# An antibody Fv against ribosomal protein uL11

Target, large ribosomal subunit protein uL11 from Alphaproteobacteria: MAKKITGYLKLQVPAGSATPSPPIGPALGQRGLNIMEFCKAFNAKTQEMEKGAPVPVVITIFADKTFTFEMKQAPVSYFIKKAAKLKSGSKTPGKSVAGRISAKQVREIAEAKMKDLNADNIDAAMRMVEGSARSMGIEVQG

Starting Fv, numbered sequentially along each chain: VH: QITLKESGPTLVKPTQTLTLTCTFSGFSLSKSEIAVSWIRQPPGKALEWLASIYHKDYKVYNPSLKSRLTVTKDTSKNQVVLTMTNMDPVDTATYYCARADNLLLDYWGQGTLVTVSS VL: DIQMTQSPSSLSTSVGDRVTITCRASQDMYVYLAWYQQKPGKAPKLLIYDATSLQSGVASRFSGSGSGTDFTFTISSLQPEDVATYFCQQYAYYPLTFGQGTKLEIK

Folding the sequences together gives this model.
Amino acid sequence: MAKKITGYLKLQVPAGSATPSPPIGPALGQRGLNIMEFCKAFNAKTQEMEKGAPVPVVITIFADKTFTFEMKQAPVSYFIKKAAKLKSGSKTPGKSVAGRISAKQVREIAEAKMKDLNADNIDAAMRMVEGSARSMGIEVQG
Amino acid sequence: QITLKESGPTLVKPTQTLTLTCTFSGFSLSKSEIAVSWIRQPPGKALEWLASIYHKDYKVYNPSLKSRLTVTKDTSKNQVVLTMTNMDPVDTATYYCARADNLLLDYWGQGTLVTVSS
Amino acid sequence: DIQMTQSPSSLSTSVGDRVTITCRASQDMYVYLAWYQQKPGKAPKLLIYDATSLQSGVASRFSGSGSGTDFTFTISSLQPEDVATYFCQQYAYYPLTFGQGTKLEIK
């Protein structure tokens, strides 16, 4: 008999750097999950990734308080900030340019994120990436 | 040479607010796995974890006491401050601060006895 | 909240005897359990972490075993300086919780 699923938990976790600090510890704790078990397993699975890269995680929770987790690709905003060499987007998006990325970089991000974007083709994915960049105050050049 | 030391009043009247300061040295709140935690021990009873504070001012509270607790830090002074409101005689305990490394409480202060009575 | 149940609550035995203290958790912790020694009027001292690992500077007569929900702390040959209260602490879940302690005395 398969274990009974009692819920899911979605988190964004820094690669190789999961710790019991909020939001990870309290989020797992509210669901009765072993915080240290998750952190150790996640860090082991992400040890070859760029340290600190944000990883979307979906945790499946079973009735016996065991869990599994599945990792998704980092969000588009992370790749845009990295391409523009920023730690964060503009404080006032749309009012001033916080950084710049090229059309080539937009394509590279769109190709890497194609599986996670809800887009039918590369051109649509690129428009989604460009939209995200604009909302962050990042200009797309050429 | 990691040390922690608690300071504050040793006698508090019922309904008053307790403020305790933890001064530490030999480490800093600069890594995400490191926290300063507050723990209390009523006379003759088990230890009870109260709160933890992390590098980016992230805080975790014991849910049973969350409405009464506030923890803050002053990184420049290597201090953490615990505030506990509406004290009652049942809150009489020795209060400790400790360093947590991935939830493991590896270094403890000497503790300070706080008595709550009329 | 994870309940930690320690046994026995007190123990009186002789120098040189083997001492065994148990700790049972209400939920699977894997190995994230620590053992502390607390002498009268003093702060707790970490002895064992991750169920079995000896903290640096701790005498080798102390040991820990177990995983999951059942854990054991052992003093292989009791010494006079080992008079203290011993307790377990889980650090797998928030809130952090502690066993009620075992008071160890020498006959």
């Amino acid at each position: 008999m398969a274990k009974k699923i009692t819920g899911y938990l979605k988190l964004q976790v820094p690669a190789g750097s999961a710790t019991p600090s909020p939001p990870i510890g309290p989020a797992l704790g509210q669901r009765g999950l072993n915080i240290m078990e998750f952190c150790k397993a996640f860090n082991a699975k992400t040890q070859e990734m760029e340290k600190g890269a944000p990883v979307p995680v979906v945790i499946t929770i079973f009735a016996d308080k065991t869990f599994t987790f599945e990792m998704k690709q980092a969000p588009v905003s992370y790749f845009i900030k990295k391409a523009a060499k920023l730690k964060s987007g503009s404080k006032t998006p749309g009012k001033s340019v916080a950084g710049r990325i090229s059309a080539k970089q937009v394509r590279e991000i769109a190709e890497a994120k194609m599986k996670d974007l809800n887009a039918d083709n590369i051109d649509a994915a690129m428009r989604m990436v460009e939209g995200s960049a604009r909302s962050m105050g990042i200009e797309v050049q050429g | 040479q990691i040390t922690l030391k608690e300071s504050g009043p040793t006698l508090v009247k019922p309904t008053q607010t307790l403020t305790l300061t933890c001064t530490f040295s030999g480490f800093s709140l600069s890594k995400s796995e490191i926290a300063v935690s507050w723990i209390r021990q009523p006379p003759g009873k088990a230890l009870e974890w109260l709160a933890s504070i992390y590098h980016k001012d992230y805080k975790v509270y014991n849910p049973s006491l969350k409405s009464r607790l506030t923890v803050t830090k002053d990184t420049s002074k290597n201090q953490v401050v615990l505030t506990m409101t509406n004290m009652d005689p049942v809150d009489t305990a020795t209060y400790y601060c400790a360093r947590a490394d991935n939830l493991l409480l590896d270094y403890w202060g000497q503790g300070t006895l706080v008595t709550v009575s009329s | 909240d994870i309940q930690m149940t320690q046994s026995p609550s007190s123990l009186s035995t002789s120098v040189g005897d083997r001492v065994t203290i148990t700790c049972r958790a209400s939920q699977d912790m894997y190995v994230y359990l620590a053992w502390y020694q607390q002498k009268p009027g003093k702060a707790p001292k970490l002895l064992i972490y991750d169920a079995t690992s000896l903290q640096s500077g701790v005498a080798s007569r102390f040991s820990g075993s177990g995983s999951g929900t059942d854990f054991t702390f052992t003093i292989s040959s009791l010494q006079p300086e080992d008079v203290a209260t011993y307790f377990c602490q889980q650090y797998a879940y928030y809130p952090l919780t502690f066993g009620q302690g075992t008071k160890l005395e020498i006959k």

All structures and changes in binding described here come from computation, not experiment.

## Step 1: Heavy-chain Y54L, N102K and L103V

Three heavy-chain residues change together. Y54 lies against target S21 and P22, N102 against target P20 and M36, and L103 against target P20 and I35.

The predicted effect is strongly negative, and the starting design remains the baseline. The variant has no reliable pose. Two smaller side chains and a charge beside nonpolar residues could all weaken packing, but their effects cannot be separated.

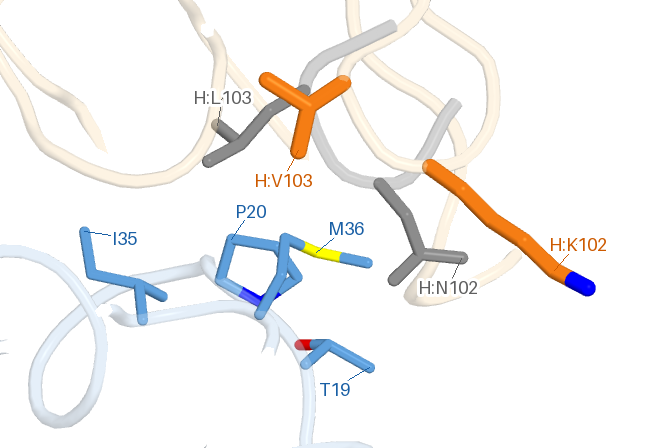
Heavy-chain N102K and L103V overlaid on the baseline pose, with old side chains gray, new ones orange, and target T19, P20, I35 and M36 blue. Throughout, dashed lines are the polar contacts of just the one model drawn; the text follows the consensus of the predictions, so the two can differ.

## Step 2: Heavy-chain L103M

The CDR-H3 leucine that touches target P20 and I35 becomes methionine.

This edit is predicted to boost binding and enters the baseline. Methionine keeps both contacts and adds target M36, probably because its longer, unbranched chain follows the nonpolar surface more closely. Elsewhere, heavy-chain S32 gains a hydrogen bond to target T19, while light-chain Q27 loses one to the backbone of target G32.

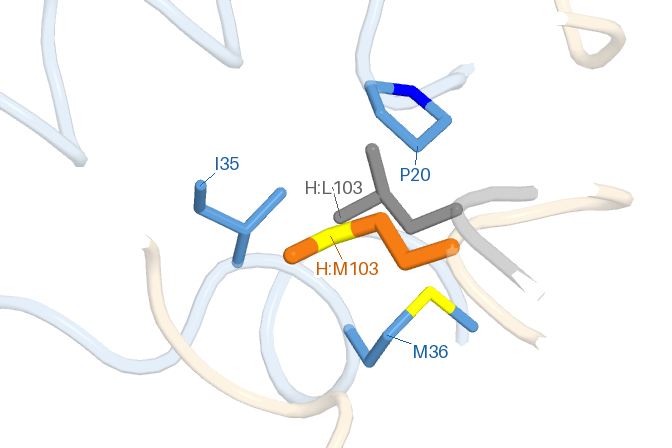
Heavy-chain L103M beside target P20, I35 and M36.

## Step 3: Light-chain A92L

Leucine replaces a CDR-L3 alanine whose backbone forms a hydrogen bond with the backbone of target I35.

By the model, the variant is much less likely to bind, so alanine stays. No dependable complex emerges. A backbone hydrogen bond draws the chains close together, which may leave too little room for leucine.

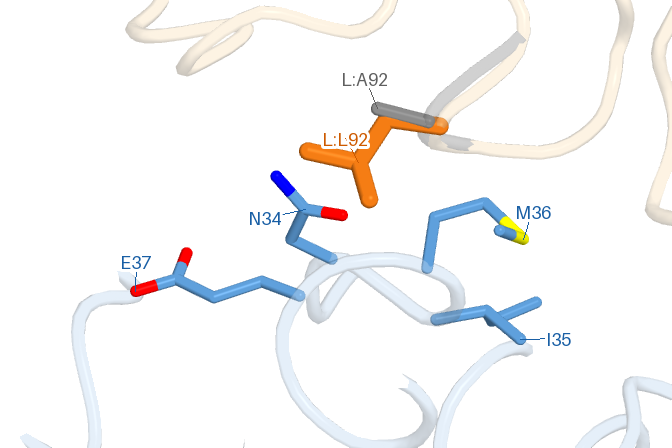
Light-chain A92L overlaid on the baseline pose near target N34, I35, M36 and E37.

## Step 4: Heavy-chain Y58H, light-chain Y32V and Y94E

Three tyrosines are replaced. Heavy-chain Y58 touches target P22 and P26, light-chain Y32 covers target M36, E37 and K40, and light-chain Y94 meets target I35.

The combination is predicted to be highly deleterious and is dropped. The Fv cannot be placed with confidence. Losing broad aromatic surfaces and bringing a carboxylate toward isoleucine are plausible causes, though no edit is tested alone.

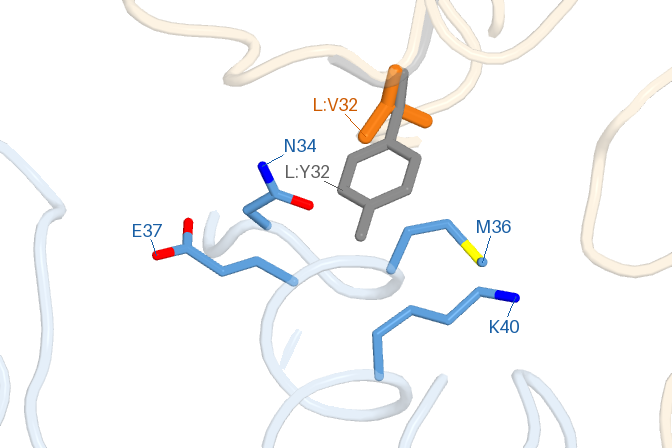
Light-chain Y32V overlaid on the baseline pose near target N34, M36, E37 and K40.

## Step 5: Heavy-chain S32P and N102M, light-chain V31I

Heavy-chain S32, in CDR-H1, forms hydrogen bonds with target T19 and S21, and heavy-chain N102 touches target P20 and M36. Light-chain V31 has no consistent target contact.

Together the edits have a positive predicted effect, and all three carry forward. Heavy-chain M102 keeps the asparagine's contacts and extends to target T19 and C39. The proline rests on target T19 without the serine's hydrogen bonds, and the isoleucine still makes no steady contact. Light-chain Y91 also comes to touch target M36. Wider nonpolar coverage by methionine is a reasonable explanation, but the credit belongs to the set.

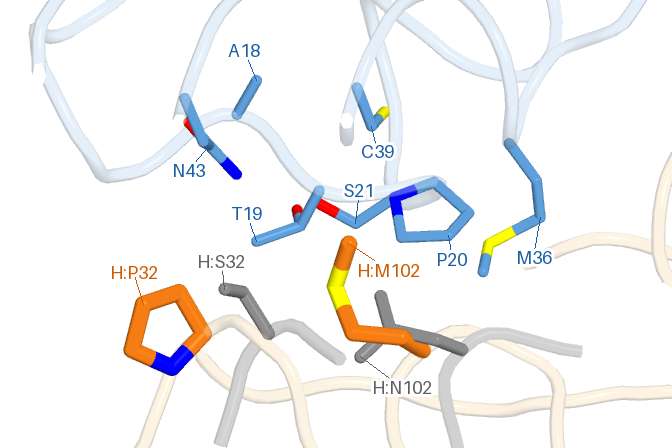
Heavy-chain N102M and S32P near target T19, P20, S21, M36 and C39.

## Step 6: Light-chain M29L, I31N and L96F

Light-chain M29 only grazes target N34, while light-chain I31 and L96 have no lasting contact with the target.

These edits are predicted to diminish binding, and the baseline holds. The new residues engage the target no more than the old ones, so their contacts do not explain the result. An indirect effect is possible, since several contacts shift elsewhere and light-chain Y94 leaves target P20.

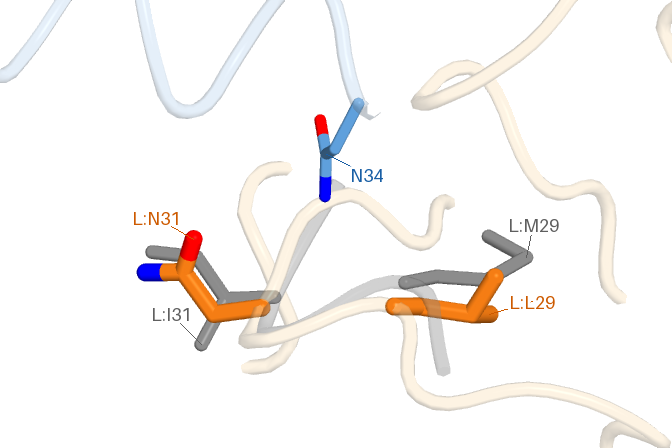
Light-chain M29L and I31N with target N34.

## Step 7: Light-chain A92I

The alanine that pairs backbone to backbone with target I35 now becomes isoleucine, which branches at its β-carbon.

Predicted binding is sharply diminished, and the edit is discarded. As with leucine, no trustworthy pose is found. The agreement between two bulky replacements suggests that this position has room only for a small side chain.

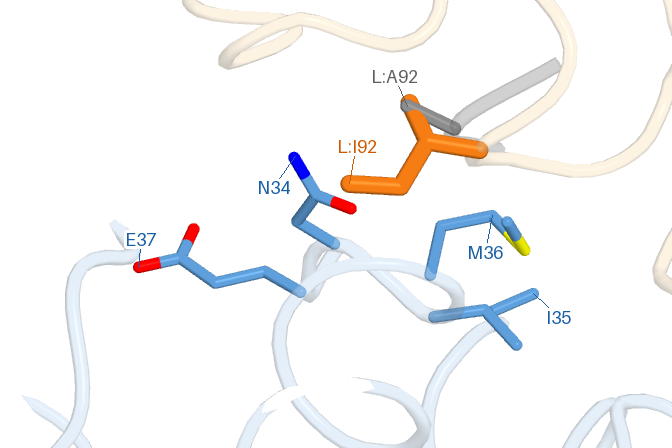
Light-chain A92I overlaid on the baseline pose near target N34, I35, M36 and E37.

## Step 8: Heavy-chain M103I

Isoleucine replaces the methionine lying across target P20, I35 and M36.

The predicted effect is negative, so methionine is retained. Isoleucine touches the same residues, and light-chain D50 even gains a salt bridge to target K40. Contacts alone therefore do not account for the decline. The flexible methionine may simply fit better than a branched side chain.

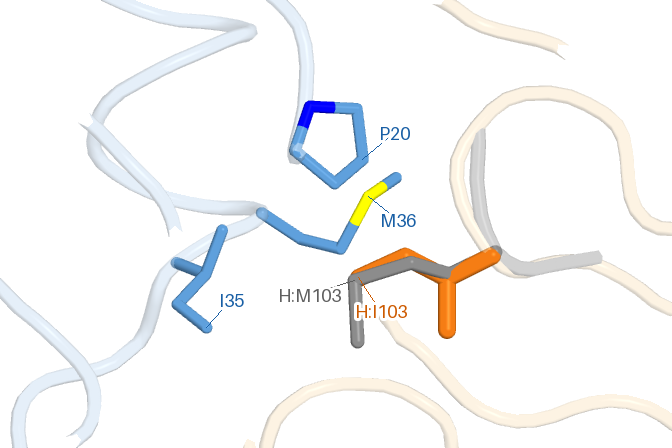
Heavy-chain M103I beside target P20, I35 and M36.

## Step 9: Heavy-chain E33Q and M102D, light-chain Y32E

Heavy-chain E33 brushes target T19, and heavy-chain M102 covers target T19, P20, M36 and C39. Light-chain Y32 lies along the target helix at M36, E37 and K40.

The model makes this variant far less likely to bind, leaving the baseline unchanged. Its pose is unresolved, and no single edit can be blamed. A likely cost is that two carboxylates replace residues packed against target M36, where burial would strip them of water with little compensation.

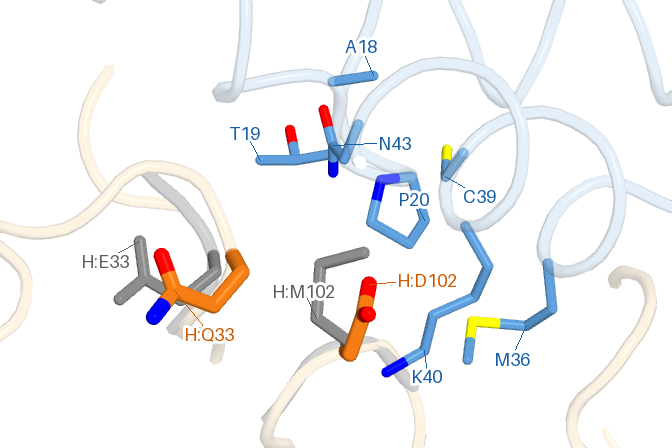
Heavy-chain M102D and E33Q overlaid on the baseline pose near target T19, P20, M36 and C39.

## Step 10: Heavy-chain M102Y, light-chain M29L and Y30K

Tyrosine takes the place of the CDR-H3 methionine on target T19, P20, M36 and C39. Light-chain M29 and Y30, in CDR-L1, each make only glancing contact with target N34.

The set is predicted to be beneficial and becomes the baseline. Heavy-chain Y102 preserves the packing and adds hydrogen bonds to target N43 and the backbone of target A18. Light-chain K30 rests against the oppositely charged target E37, while light-chain L29 stays marginal. A ring carrying a hydroxyl seems well matched to a nonpolar patch with a polar rim, although the light-chain edits may contribute.

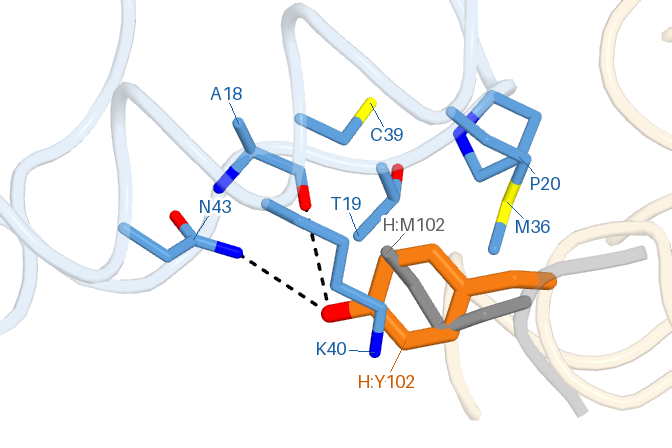
Heavy-chain M102Y among target A18, T19, P20, M36, C39 and N43.

## Step 11: Heavy-chain Y102V

Valine replaces the tyrosine that covers this patch and bonds to target A18 and N43.

The edit is predicted to be deleterious, and tyrosine stays. Valine reaches only target P20 and M36 and makes neither hydrogen bond. This single edit supports a role for the tyrosine's reach, its hydroxyl, or both.

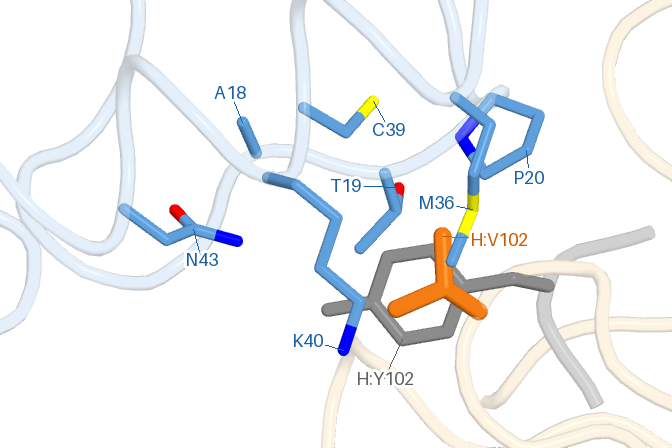
Heavy-chain Y102V among target A18, T19, P20, M36, C39 and N43.

## Step 12: Light-chain Y93H

This CDR-L3 tyrosine, which lies over the target loop at G32, L33 and N34, becomes histidine.

The variant is less likely to bind, by the model, and is set aside. Histidine still touches target L33 and N34 and gains a hydrogen bond to the L33 backbone, but it loses target G32. The larger ring's coverage appears to be worth more than that bond.

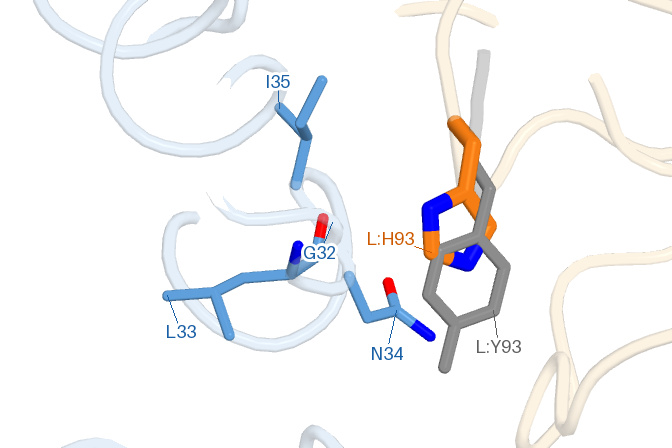
Light-chain Y93H beside target G32, L33, N34 and I35.

## Step 13: Heavy-chain Y58M, light-chain Q27L and Y91A

Heavy-chain Y58 contacts target S21, P22 and P26. Light-chain Q27 skims target G32, and light-chain Y91 leans on target M36.

The predicted effect is roughly neutral, and the baseline is kept. Methionine retains target S21 and P22, while the leucine and alanine hardly reach their partners. Heavy-chain Y102 loses its bond to target A18 and its contact with C39, but heavy-chain P32, Y54 and V60 gain contacts along the target loop. These gains and losses may cancel.

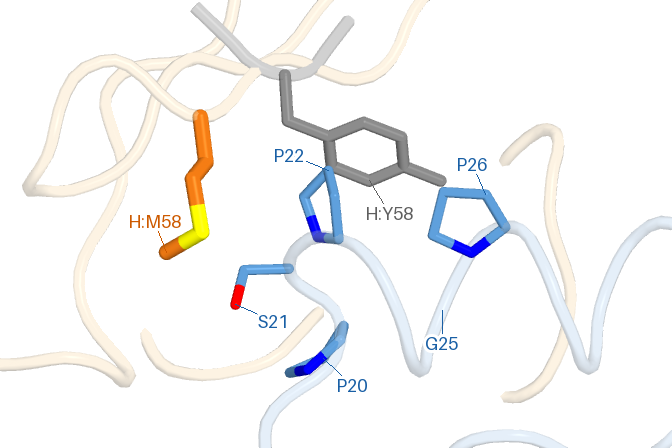
Heavy-chain Y58M near target P20, S21, P22, G25 and P26.

## Step 14: Light-chain Y32R

Arginine replaces the CDR-L1 tyrosine spanning target M36, E37 and K40.

The edit is predicted to diminish binding greatly and is not adopted. Arginine packs only against target M36 and brings its positive charge close to target K40. Heavy-chain Y102 also loses target C39 and N43. Repulsion and lost packing probably act together.

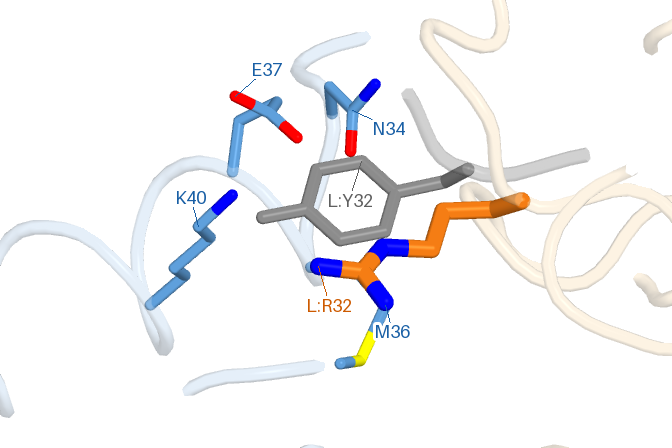
Light-chain Y32R beside target N34, M36, E37 and K40.

## The resulting design and the target's preferences

The best design is the baseline from step 10: VH: QITLKESGPTLVKPTQTLTLTCTFSGFSLSKPEIAVSWIRQPPGKALEWLASIYHKDYKVYNPSLKSRLTVTKDTSKNQVVLTMTNMDPVDTATYYCARADYMLLDYWGQGTLVTVSS VL: DIQMTQSPSSLSTSVGDRVTITCRASQDLKIYLAWYQQKPGKAPKLLIYDATSLQSGVASRFSGSGSGTDFTFTISSLQPEDVATYFCQQYAYYPLTFGQGTKLEIK

It carries heavy-chain S32P, N102Y and L103M with light-chain M29L, Y30K and V31I. By the model it is far more likely to bind than the start, and its interface is predicted with moderate confidence.

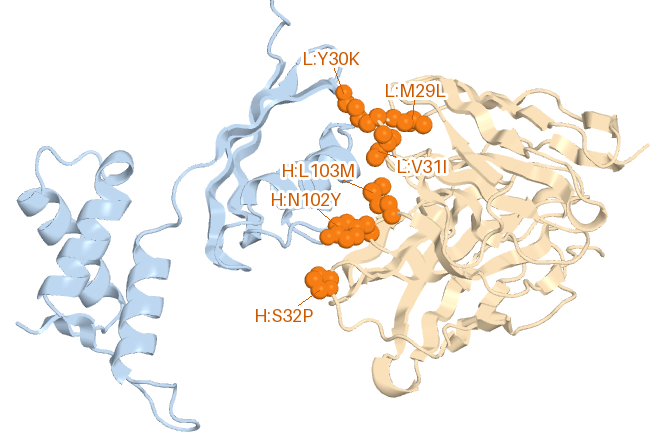
The whole final complex, with the target pale blue, the Fv pale orange, and side chains that differ from the start as orange spheres.

The predictions favor broad, uncharged side chains over the nonpolar surface formed by target P20, I35 and M36. Among the residues tried, they prefer tyrosine at heavy-chain 102, where it combines packing with hydrogen bonds, and methionine over leucine or isoleucine at heavy-chain 103.

On the light chain, they favor a small alanine at 92, whose backbone pairs with target I35, and tyrosines at 32 and 93 to cover the target helix and its preceding loop. Light-chain Y94 and heavy-chain Y54 also supply packing, though neither is tested alone. Heavy-chain Y58 and light-chain Y91 appear more tolerant of change.

The predictions argue against bulk at light-chain 92, a positive charge at light-chain 32 beside target K40 and, less certainly because those edits come in groups, charges on the central nonpolar surface.